Redesigning a nanobody against a Morganellaceae phage protein

The nanobody covers a largely helical surface of a phage protein from Morganellaceae, where acidic side chains lie among exposed aromatic rings and short loops.

Target sequence: MMKTTDQYLVQIITAAGHDPSDITDAVWAAGYRKTDFTTEQVIEMAVNQTADTVLNGFPVETLPKTLDDLSQYHLNGIIFEAKWKGTPATVASTVLVNGYSKEYKK

Starting nanobody: EVQLVESGGGLVQPGGSLTLSCAASGFTFSIFTMAWYRQAPGKKRELVAGIDKGGSTGYMDSVKGRFTISRDNAKNSVYLQMNSLRAEDTAVYYCAAISPFSRRFAYWGQGTLVTVSS

The predicted pose of the binder on its target:
């Protein structure tokens, strides 16, 4: 009942498989978003993602152009790190704890 | 130029062992998370094992206790020791270098085939 989002998210993650990139794409496609980034967090994310491109030779087309881009990259980082914990439930919990949720109309 | 070159794949009997190696060049190896992925024919690619810059490791459940990932920063190399191999471990194994800041971008090797068959 109160865990409908948790059960749904666990199901999405389970179905996406064992590649963190596929899991991220599925979670984002299902409508999970984080809307409470601070200005400082946005700046830090932009600097870090630019550093990957400039310092490590990743393609320029991968530079984030929108807050959604930054957020998707942030979500991927969370999911990649949570994968070490080994279960879809653990990954789902980590996504939710970091402020990603599916919006509900009141 | 970034290069990741895998080696050590081959044909092995069930219960056997193999060591995969990945030699890296063209980037600052010591700050990257290194990982092994695998993909069997007709299946999705999956993260098998990873090791971060501090040496902390993680494994998919089906390989825990059988596989060991390690790194040698002096040699710019990462290894996967695979013991007690099973038929379901048959796949092309890929070395990956995961971006240190965003974790979304990866350099990939060309892959090395592991076949577990009697």
């Amino acid at each position: 009942m109160m865990k409908t989002t948790d059960q749904y998210l666990v199901q999405i993650i389970t179905a996406a498989g064992h590649d963190p990139s596929d899991i991220t794409d599925a979670v984002w496609a299902a409508g999970y978003r984080k809307t409470d980034f601070t200005t400082e967090q946005v700046i830090e994310m932009a600097v870090n993602q630019t550093a990957d491109t400039v310092l490590n030779g990743f393609p320029v087309e991968t530079l984030p152009k929108t807050l959604d881009d930054l957020s998707q990259y942030h979500l991927n980082g969370i999911i990649f790190e949570a994968k070490w914990k080994g279960t879809p439930a653990t990954v789902a919990s980590t996504v939710l704890v970091n402020g990603y949720s599916k919006e509900y109309k009141k | 130029e970034v290069q990741l070159v895998e080696s050590g794949g081959g044909l092995v009997q069930p219960g056997g062992s193999l060591t995969l190696s990945c030699a890296a060049s063209g980037f600052t190896f010591s700050i990257f998370t290194m990982a092994w992925y695998r993909q069997a024919p007709g299946k999705k690619r999956e993260l098998v094992a990873g090791i971060d810059k501090g040496g902390s490791t993680g494994y998919m459940d089906s390989v825990k206790g059988r596989f060991t990932i390690s790194r040698d920063n002096a040699k710019n190399s990462v290894y996967l020791q695979m013991n007690s191999l099973r038929a379901e471990d048959t796949a092309v194994y890929y070395c990956a270098a995961i971006s240190p800041f965003s974790r979304r971008f990866a350099y990939w090797g060309q892959g090395t085939l592991v076949t577990v068959s009697s």

All structures and changes in binding here are computed, not measured at the bench. Each design alters the parent sequence, meaning the best one so far. Substituted positions always belong to the nanobody, and numbering runs sequentially along each chain instead of following an antibody scheme.

Design 1 changes I to G at position 51 in CDR2 and P to G at position 100 in CDR3. I51 grazes target W84, and P100 rests against target N56. Does this favour or disfavour binding?

Prediction: It strongly disfavours binding, and no reliable bound arrangement emerges. Glycine allows much more backbone motion than isoleucine or proline, so the loops may lose their shape.

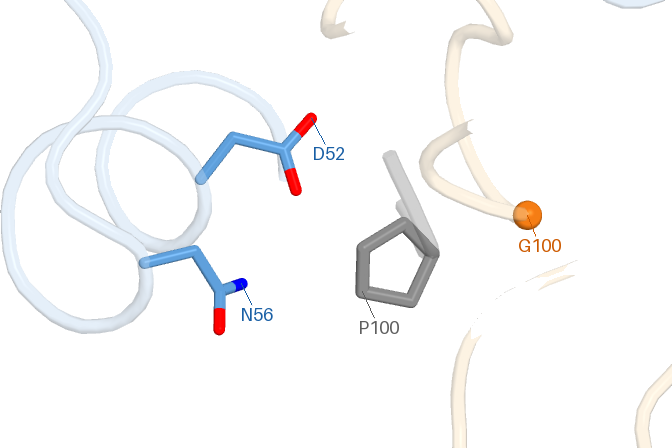
P to G at position 100, overlaid on the parent pose, with the old side chain gray, the new residue orange and target D52 and N56 blue. Here and below, any dashes link polar atoms that lie close in one sampled model; the discussion ignores those that don't recur across predictions.

Design 2 changes I to W at position 98 and S to L at position 99, both in CDR3. I98 lies against target F80, while S99 hydrogen bonds to target D52 and touches F58. Would this disrupt binding?

Prediction: Yes, severely, and the nanobody cannot be placed with confidence. Leucine lacks serine's hydroxyl, and either larger side chain may crowd the interface.

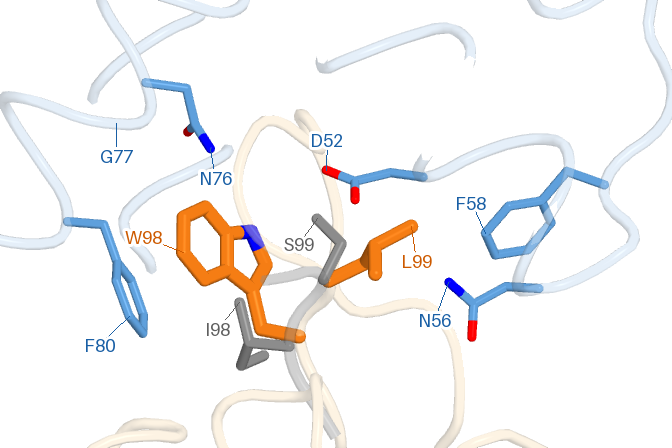
I to W at position 98 and S to L at position 99, with target D52, F58 and F80.

Design 3 changes R to H at position 103 and F to R at position 105, both in CDR3. R103 forms a salt bridge with target E81, makes a backbone hydrogen bond to N76 and touches G77 and F80. F105 nestles among target F58, T62 and Y73. Is this expected to strengthen or weaken binding?

Prediction: It weakens binding. H103 loses only the salt bridge. R105 gains one with target D52, plus hydrogen bonds, but leaves Y73. Nanobody framework residue L47 also loses its backbone hydrogen bond with target H18. The new polar contacts apparently cannot repay these losses.

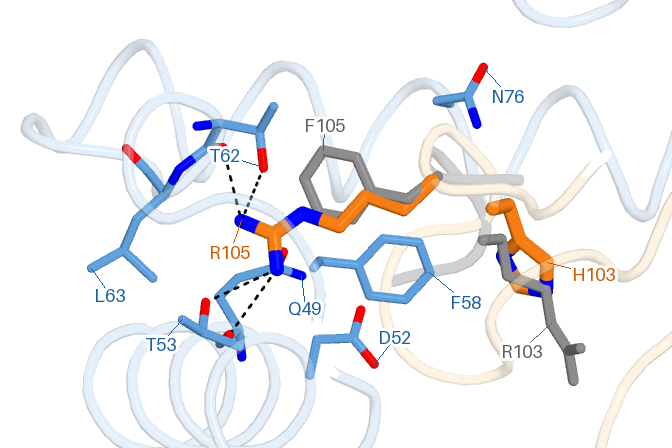
R to H at position 103 and F to R at position 105, with target D52, F58, T62 and N76.

Design 4 changes S to N at position 102 and R to N at position 104, both in CDR3. S102 hydrogen bonds to target D52 through backbone and side chain. R104 forms a salt bridge with target D25 and lies along Y73 and N76. Does this favour or disfavour binding?

Prediction: It heavily disfavours binding, leaving no trustworthy complex. Asparagine may fit poorly in serine's place, and it lacks arginine's reach and charge.

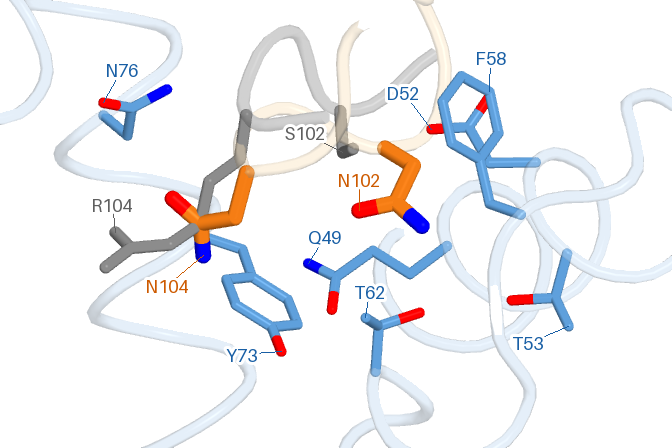
S to N at position 102 and R to N at position 104, overlaid on the parent pose with target D52, Y73 and N76.

Design 5 changes S to F at position 102 and R to M at position 104, replacing the same partners of target D52 and D25. Would this disrupt binding?

Prediction: Yes, greatly, and the pose is uncertain. These hydrophobic side chains are probably poor partners for the target's aspartates.

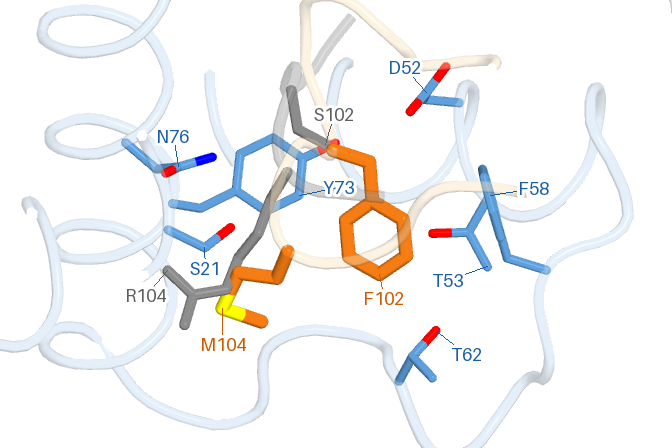
S to F at position 102 and R to M at position 104, with target D52, Y73 and N76.

Design 6 changes T to M at position 57 in CDR2 and A to Y at position 106 in CDR3. The old residues only brush target W84 and F58, respectively. Is this expected to strengthen or weaken binding?

Prediction: It weakens binding sharply. M57 finds no lasting partner, and Y106 skims target D19 and S21. Nanobody K44 gains a salt bridge with target D22, but the backbone bond to target H18 disappears and the nanobody's own D52 approaches the like charge of target E81. Added bulk may shift the whole binder.

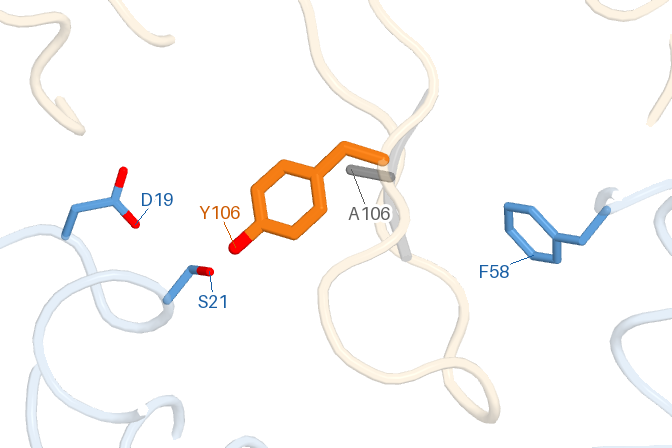
A to Y at position 106, with target D19, S21 and F58.

Design 7 changes F to Y at position 101 in CDR3 and A to G at position 106. F101 covers target N48, A51 and D52, with a backbone hydrogen bond to D52, while A106 just reaches target F58. Does this favour or disfavour binding?

Prediction: It strongly disfavours binding. Y101 loses the hydrogen bond and the A51 contact, and nanobody F105 trades target F58 and T62 for F80. CDR3 seems to settle differently, though either substitution could be responsible.

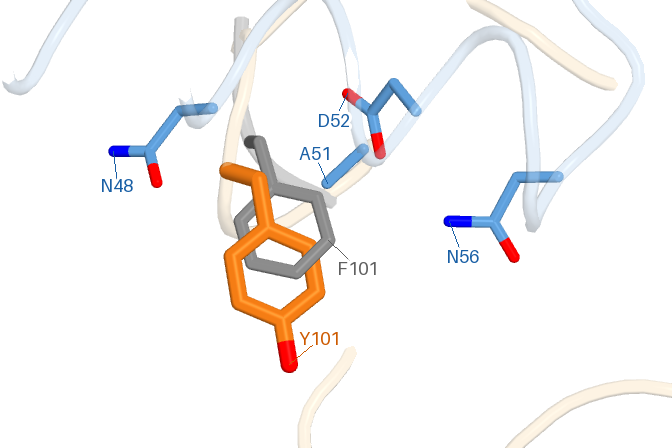
F to Y at position 101, with target N48, A51 and D52.

Design 8 changes S to N at position 99 and R to Y at position 104. S99 bonds to target D52, and R104 pairs with target D25. Would this disrupt binding?

Prediction: Yes, severely, with no dependable pose to inspect. Tyrosine cannot supply a positive charge, and asparagine may be too large for serine's site.

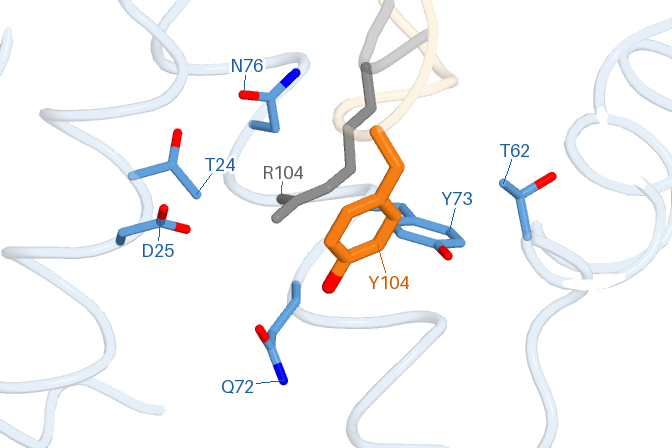
R to Y at position 104, overlaid on the parent pose with target D25, Y73 and N76.

Design 9 changes T to P at position 57 and F to Y at position 105. T57 grazes target W84, and F105 contacts target F58, T62 and Y73. Is this expected to strengthen or weaken binding?

Prediction: It weakens binding. P57 makes no steady contact, while Y105 keeps F58 and T62 and now hydrogen bonds to Y73. These modest differences do not readily explain the decline.

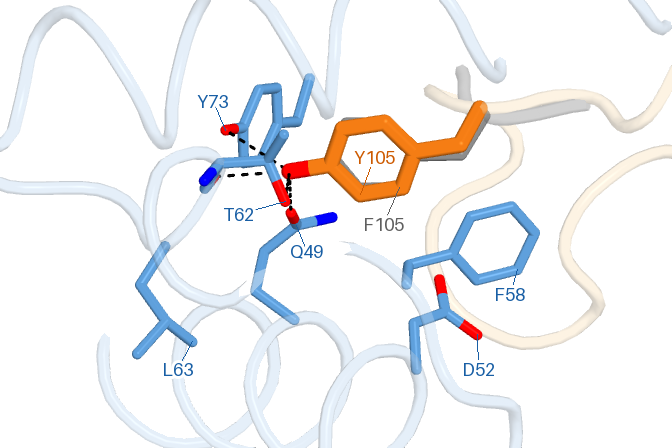
F to Y at position 105, with target F58, T62 and Y73.

Design 10 changes F to Y at position 101 and R to W at position 103. F101 sits on the target helix bearing N48 and D52, and R103 pairs with target E81. Does this favour or disfavour binding?

Prediction: It greatly disfavours binding, and no convincing complex forms. Tryptophan may be too bulky and nonpolar beside E81, although its effect is not isolated.

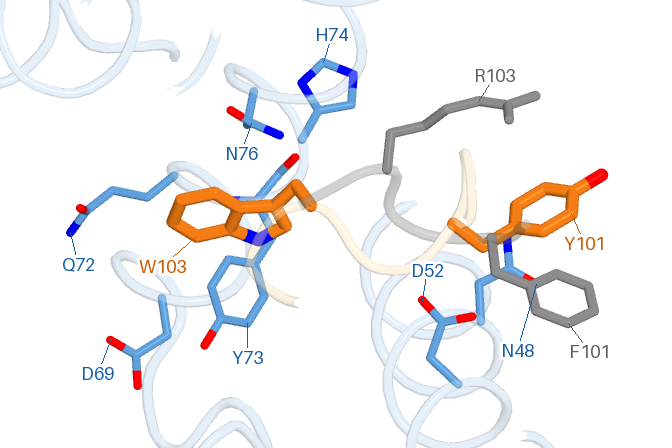
F to Y at position 101 and R to W at position 103, overlaid on the parent pose with target N48, D52, Y73 and N76.

Design 11 changes T to V at position 57 and R to S at position 104. T57 lies at the edge of target W84, whereas R104 engages target D25, Y73 and N76. Would this disrupt binding?

Prediction: Yes, drastically, and the nanobody's placement is unresolved. Since valine resembles threonine in shape, losing arginine's length and charge is the likelier cause.

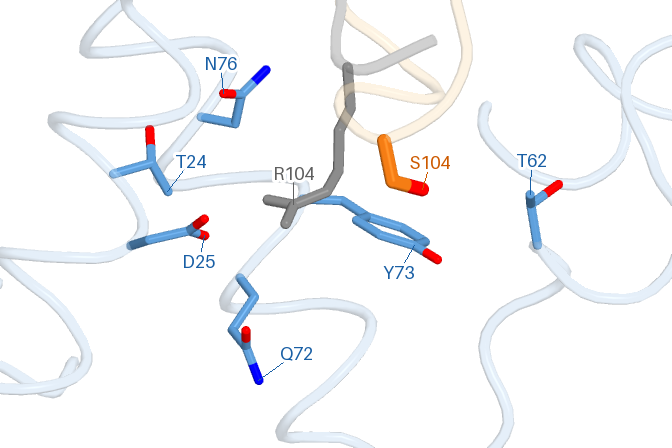
R to S at position 104, overlaid on the parent pose with target D25, Y73 and N76.

Design 12 changes S to V at position 99 and R to Y at position 104, again replacing partners of target D52 and D25. Is this expected to strengthen or weaken binding?

Prediction: It weakens binding greatly and yields no reliable pose. Plausibly, valine cannot replace the hydrogen bond, nor tyrosine the salt bridge.

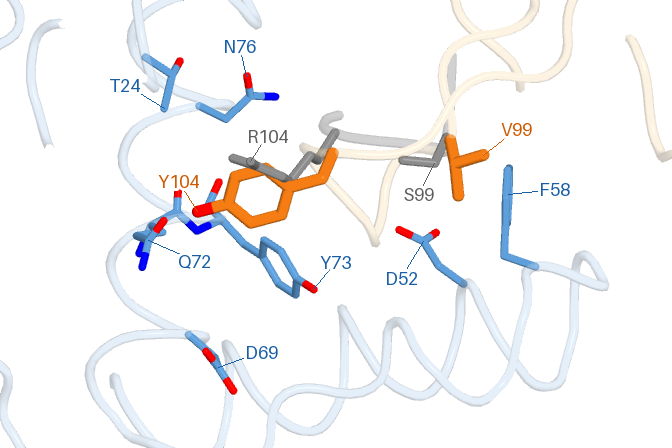
S to V at position 99 and R to Y at position 104, overlaid on the parent pose with target D52, F58 and Y73.

Design 13 changes G to Y at position 50 in CDR2 and I to E at position 98. G50 scarcely reaches target W84, and I98 rests on target F80. Does this favour or disfavour binding?

Prediction: It disfavours binding, so the starting nanobody remains the parent sequence. Y50 lies against both F80 and W84, but E98 hardly meets F80. Placing a carboxylate beside that ring may cost more than the tyrosine contacts return.

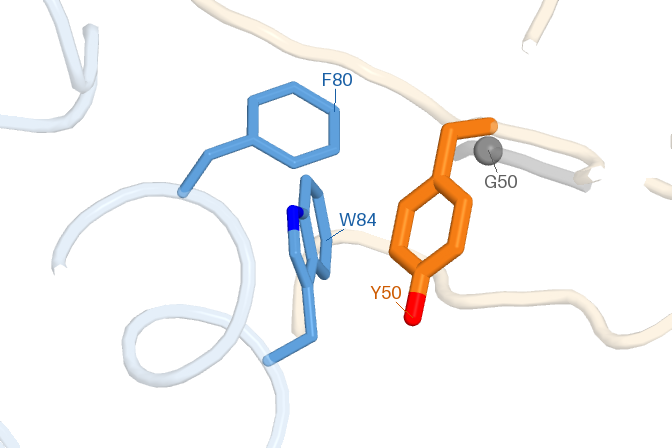
G to Y at position 50, with target F80 and W84.

Design 14 changes G to A at position 50 and Y to F at position 107 in CDR3. G50 brushes target W84, while Y107 touches target F58 and hydrogen bonds to the backbone of N56. Would this disrupt binding?

Prediction: No, it enhances binding, and both substitutions enter the parent sequence. A50 now sits against W84, and F107 keeps F58 without the hydrogen bond. Alanine's methyl group may fill a small hydrophobic gap, but neither substitution can be credited alone.

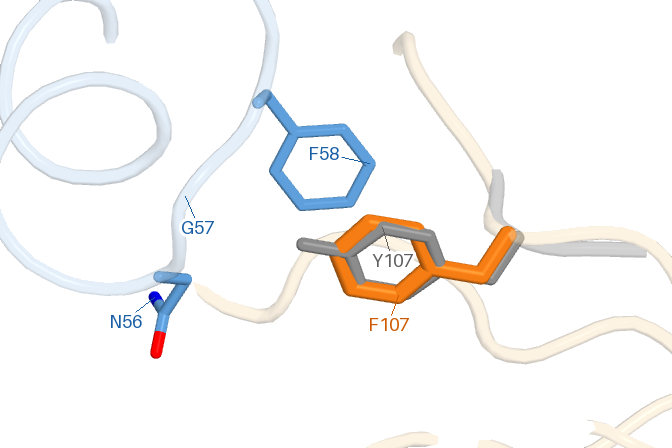
Y to F at position 107, with target N56, G57 and F58.

Design 15 changes S to G at position 99 and F to Y at position 101. S99 bonds to target D52 and touches F58, and F101 now covers target L55 as well as N48, A51 and D52. Is this expected to strengthen or weaken binding?

Prediction: Neither; binding stays about the same, and the parent sequence is kept. G99 loses the hydrogen bond and most of its packing, while Y101 retains phenylalanine's contacts. Serine's hydroxyl appears dispensable here, suggesting that small size matters more at position 99.

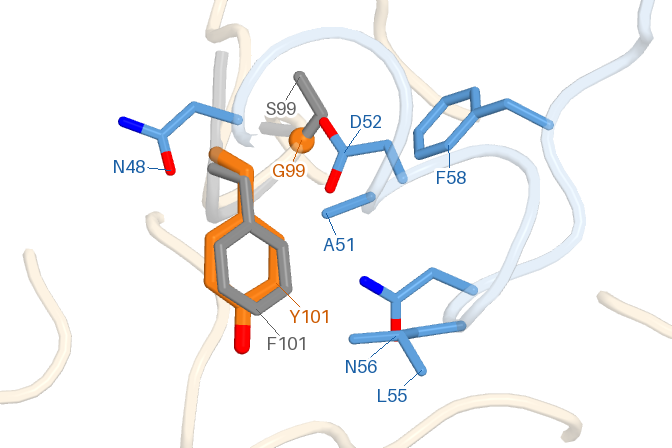
S to G at position 99 and F to Y at position 101, with target N48, D52, L55 and F58.

Design 16 changes S to R at position 102 and F to W at position 107. S102 bonds to target D52 and touches Q49, and F107 rests on target F58. Does this favour or disfavour binding?

Prediction: It disfavours binding. R102 forms a salt bridge with target D52 amid a web of new hydrogen bonds, and W107 bonds to the backbone of target N56. However, the framework lets go of target H18, and nanobody D52 nears target E81. The local gains seem to compromise the wider fit.

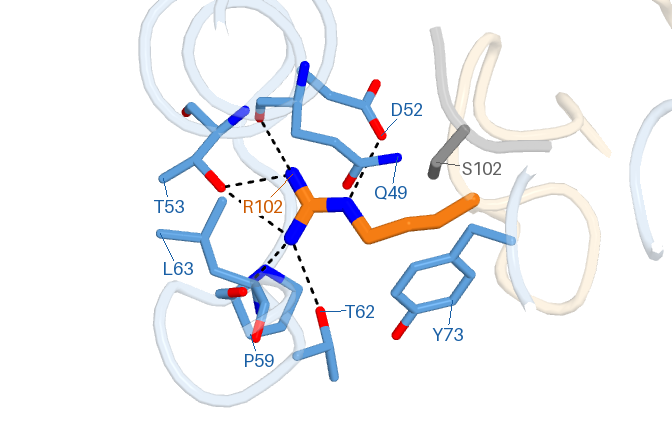
S to R at position 102, with the parent overlaid on the new pose beside target Q49, D52, T53 and T62.

Design 17 changes S to H at position 99 and R to F at position 104. In this parent sequence, S99 contacts target D52 and F58, and R104 lies along target Y73 and N76 without the D25 salt bridge. Would this disrupt binding?

Prediction: Yes, severely, and no credible pose remains. Histidine may crowd serine's site, and a rigid ring may be a poor substitute for flexible, charged arginine.

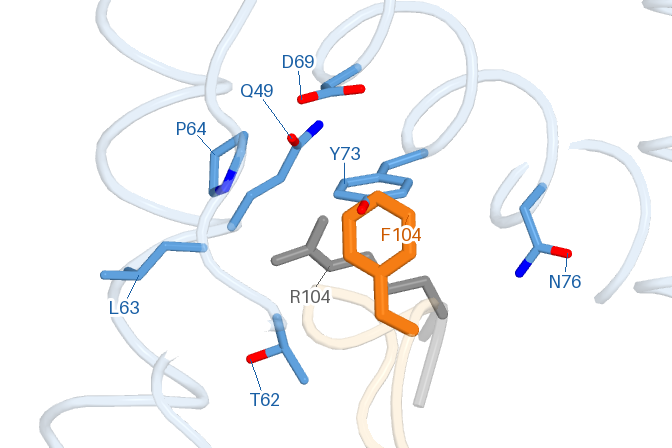
R to F at position 104, overlaid on the parent pose with target T62, Y73 and N76.

Design 18 changes S to K at position 56 and G to Y at position 58. Both CDR2 residues lightly touch target W84. Is this expected to strengthen or weaken binding?

Prediction: It weakens binding. Y58 settles against W84, but K56 sits near target K85. Nanobody K44 gains a salt bridge with target D22, while the backbone bond to target H18 is lost. Repulsion between the lysines and a shifted framework may both contribute.

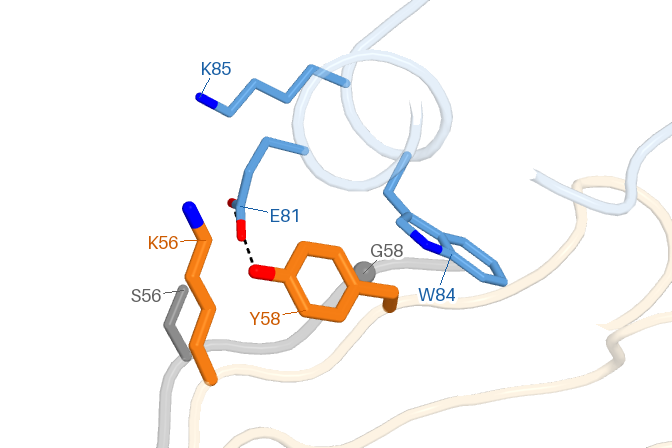
S to K at position 56 and G to Y at position 58, with target E81, W84 and K85.

Design 19 changes F to G at position 101 and R to Q at position 103. F101 covers target N48, A51, D52 and L55, while R103 touches target G77 and forms a salt bridge with E81. Does this favour or disfavour binding?

Prediction: It favours binding, and both substitutions are kept. G101 gives up the ring's packing but retains the backbone hydrogen bond to target D52. Q103 keeps the backbone bond to target N76 and hydrogen bonds to E81. Nanobody S102 and F107 gain contacts with target Y73 and G57, respectively. Less bulk may let CDR3 seat more snugly, though the separate effects are unknown.

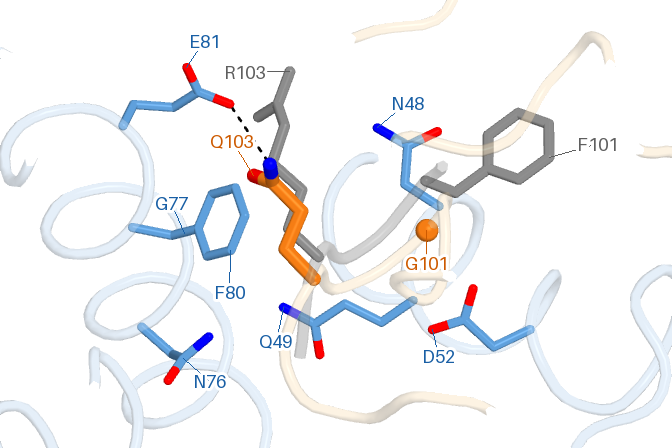
F to G at position 101 and R to Q at position 103, with target N48, D52, N76 and E81.

Design 19 is the best overall, with predicted binding far better than at the start. It carries A50, G101, Q103 and F107.

Final nanobody: EVQLVESGGGLVQPGGSLTLSCAASGFTFSIFTMAWYRQAPGKKRELVAAIDKGGSTGYMDSVKGRFTISRDNAKNSVYLQMNSLRAEDTAVYYCAAISPGSQRFAFWGQGTLVTVSS

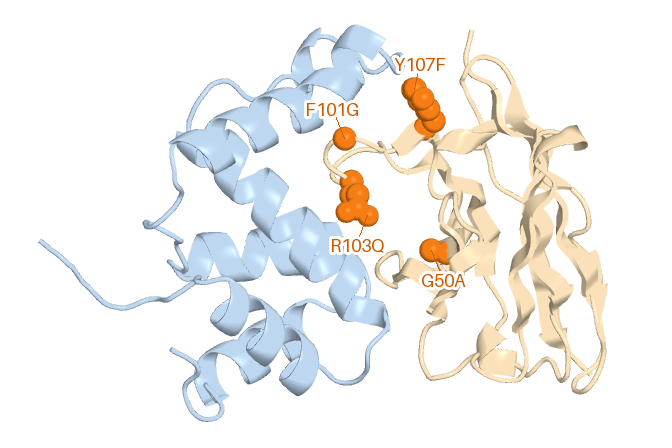
The final complex, with the target pale blue, the nanobody pale orange and side chains that differ from the start as orange spheres.

The predictions favour an interface carried by CDR3, although paired substitutions make each positional preference an inference. Small residues suit positions 99, 101 and 102, where serine hydroxyls and the backbone bond to target D52. Position 103 suits a flexible polar partner for target E81, with no charge required. Arginine is favoured at position 104, beside target D25, Y73 and N76, since every design replacing it is predicted to bind far worse.

Around this polar centre, the predictions favour nonpolar side chains on the target's rings: alanine at position 50 on W84, isoleucine at 98 on F80, and phenylalanine at 105 and 107 on F58. The untested nanobody residues F32, T33 and R45 add contacts with target F58, F80 and D19, respectively. The predictions argue against enlarging positions 99 or 102, putting charge at 98 or 105, bringing like charges together, and gaining local contacts at the expense of the backbone bond between nanobody L47 and target H18.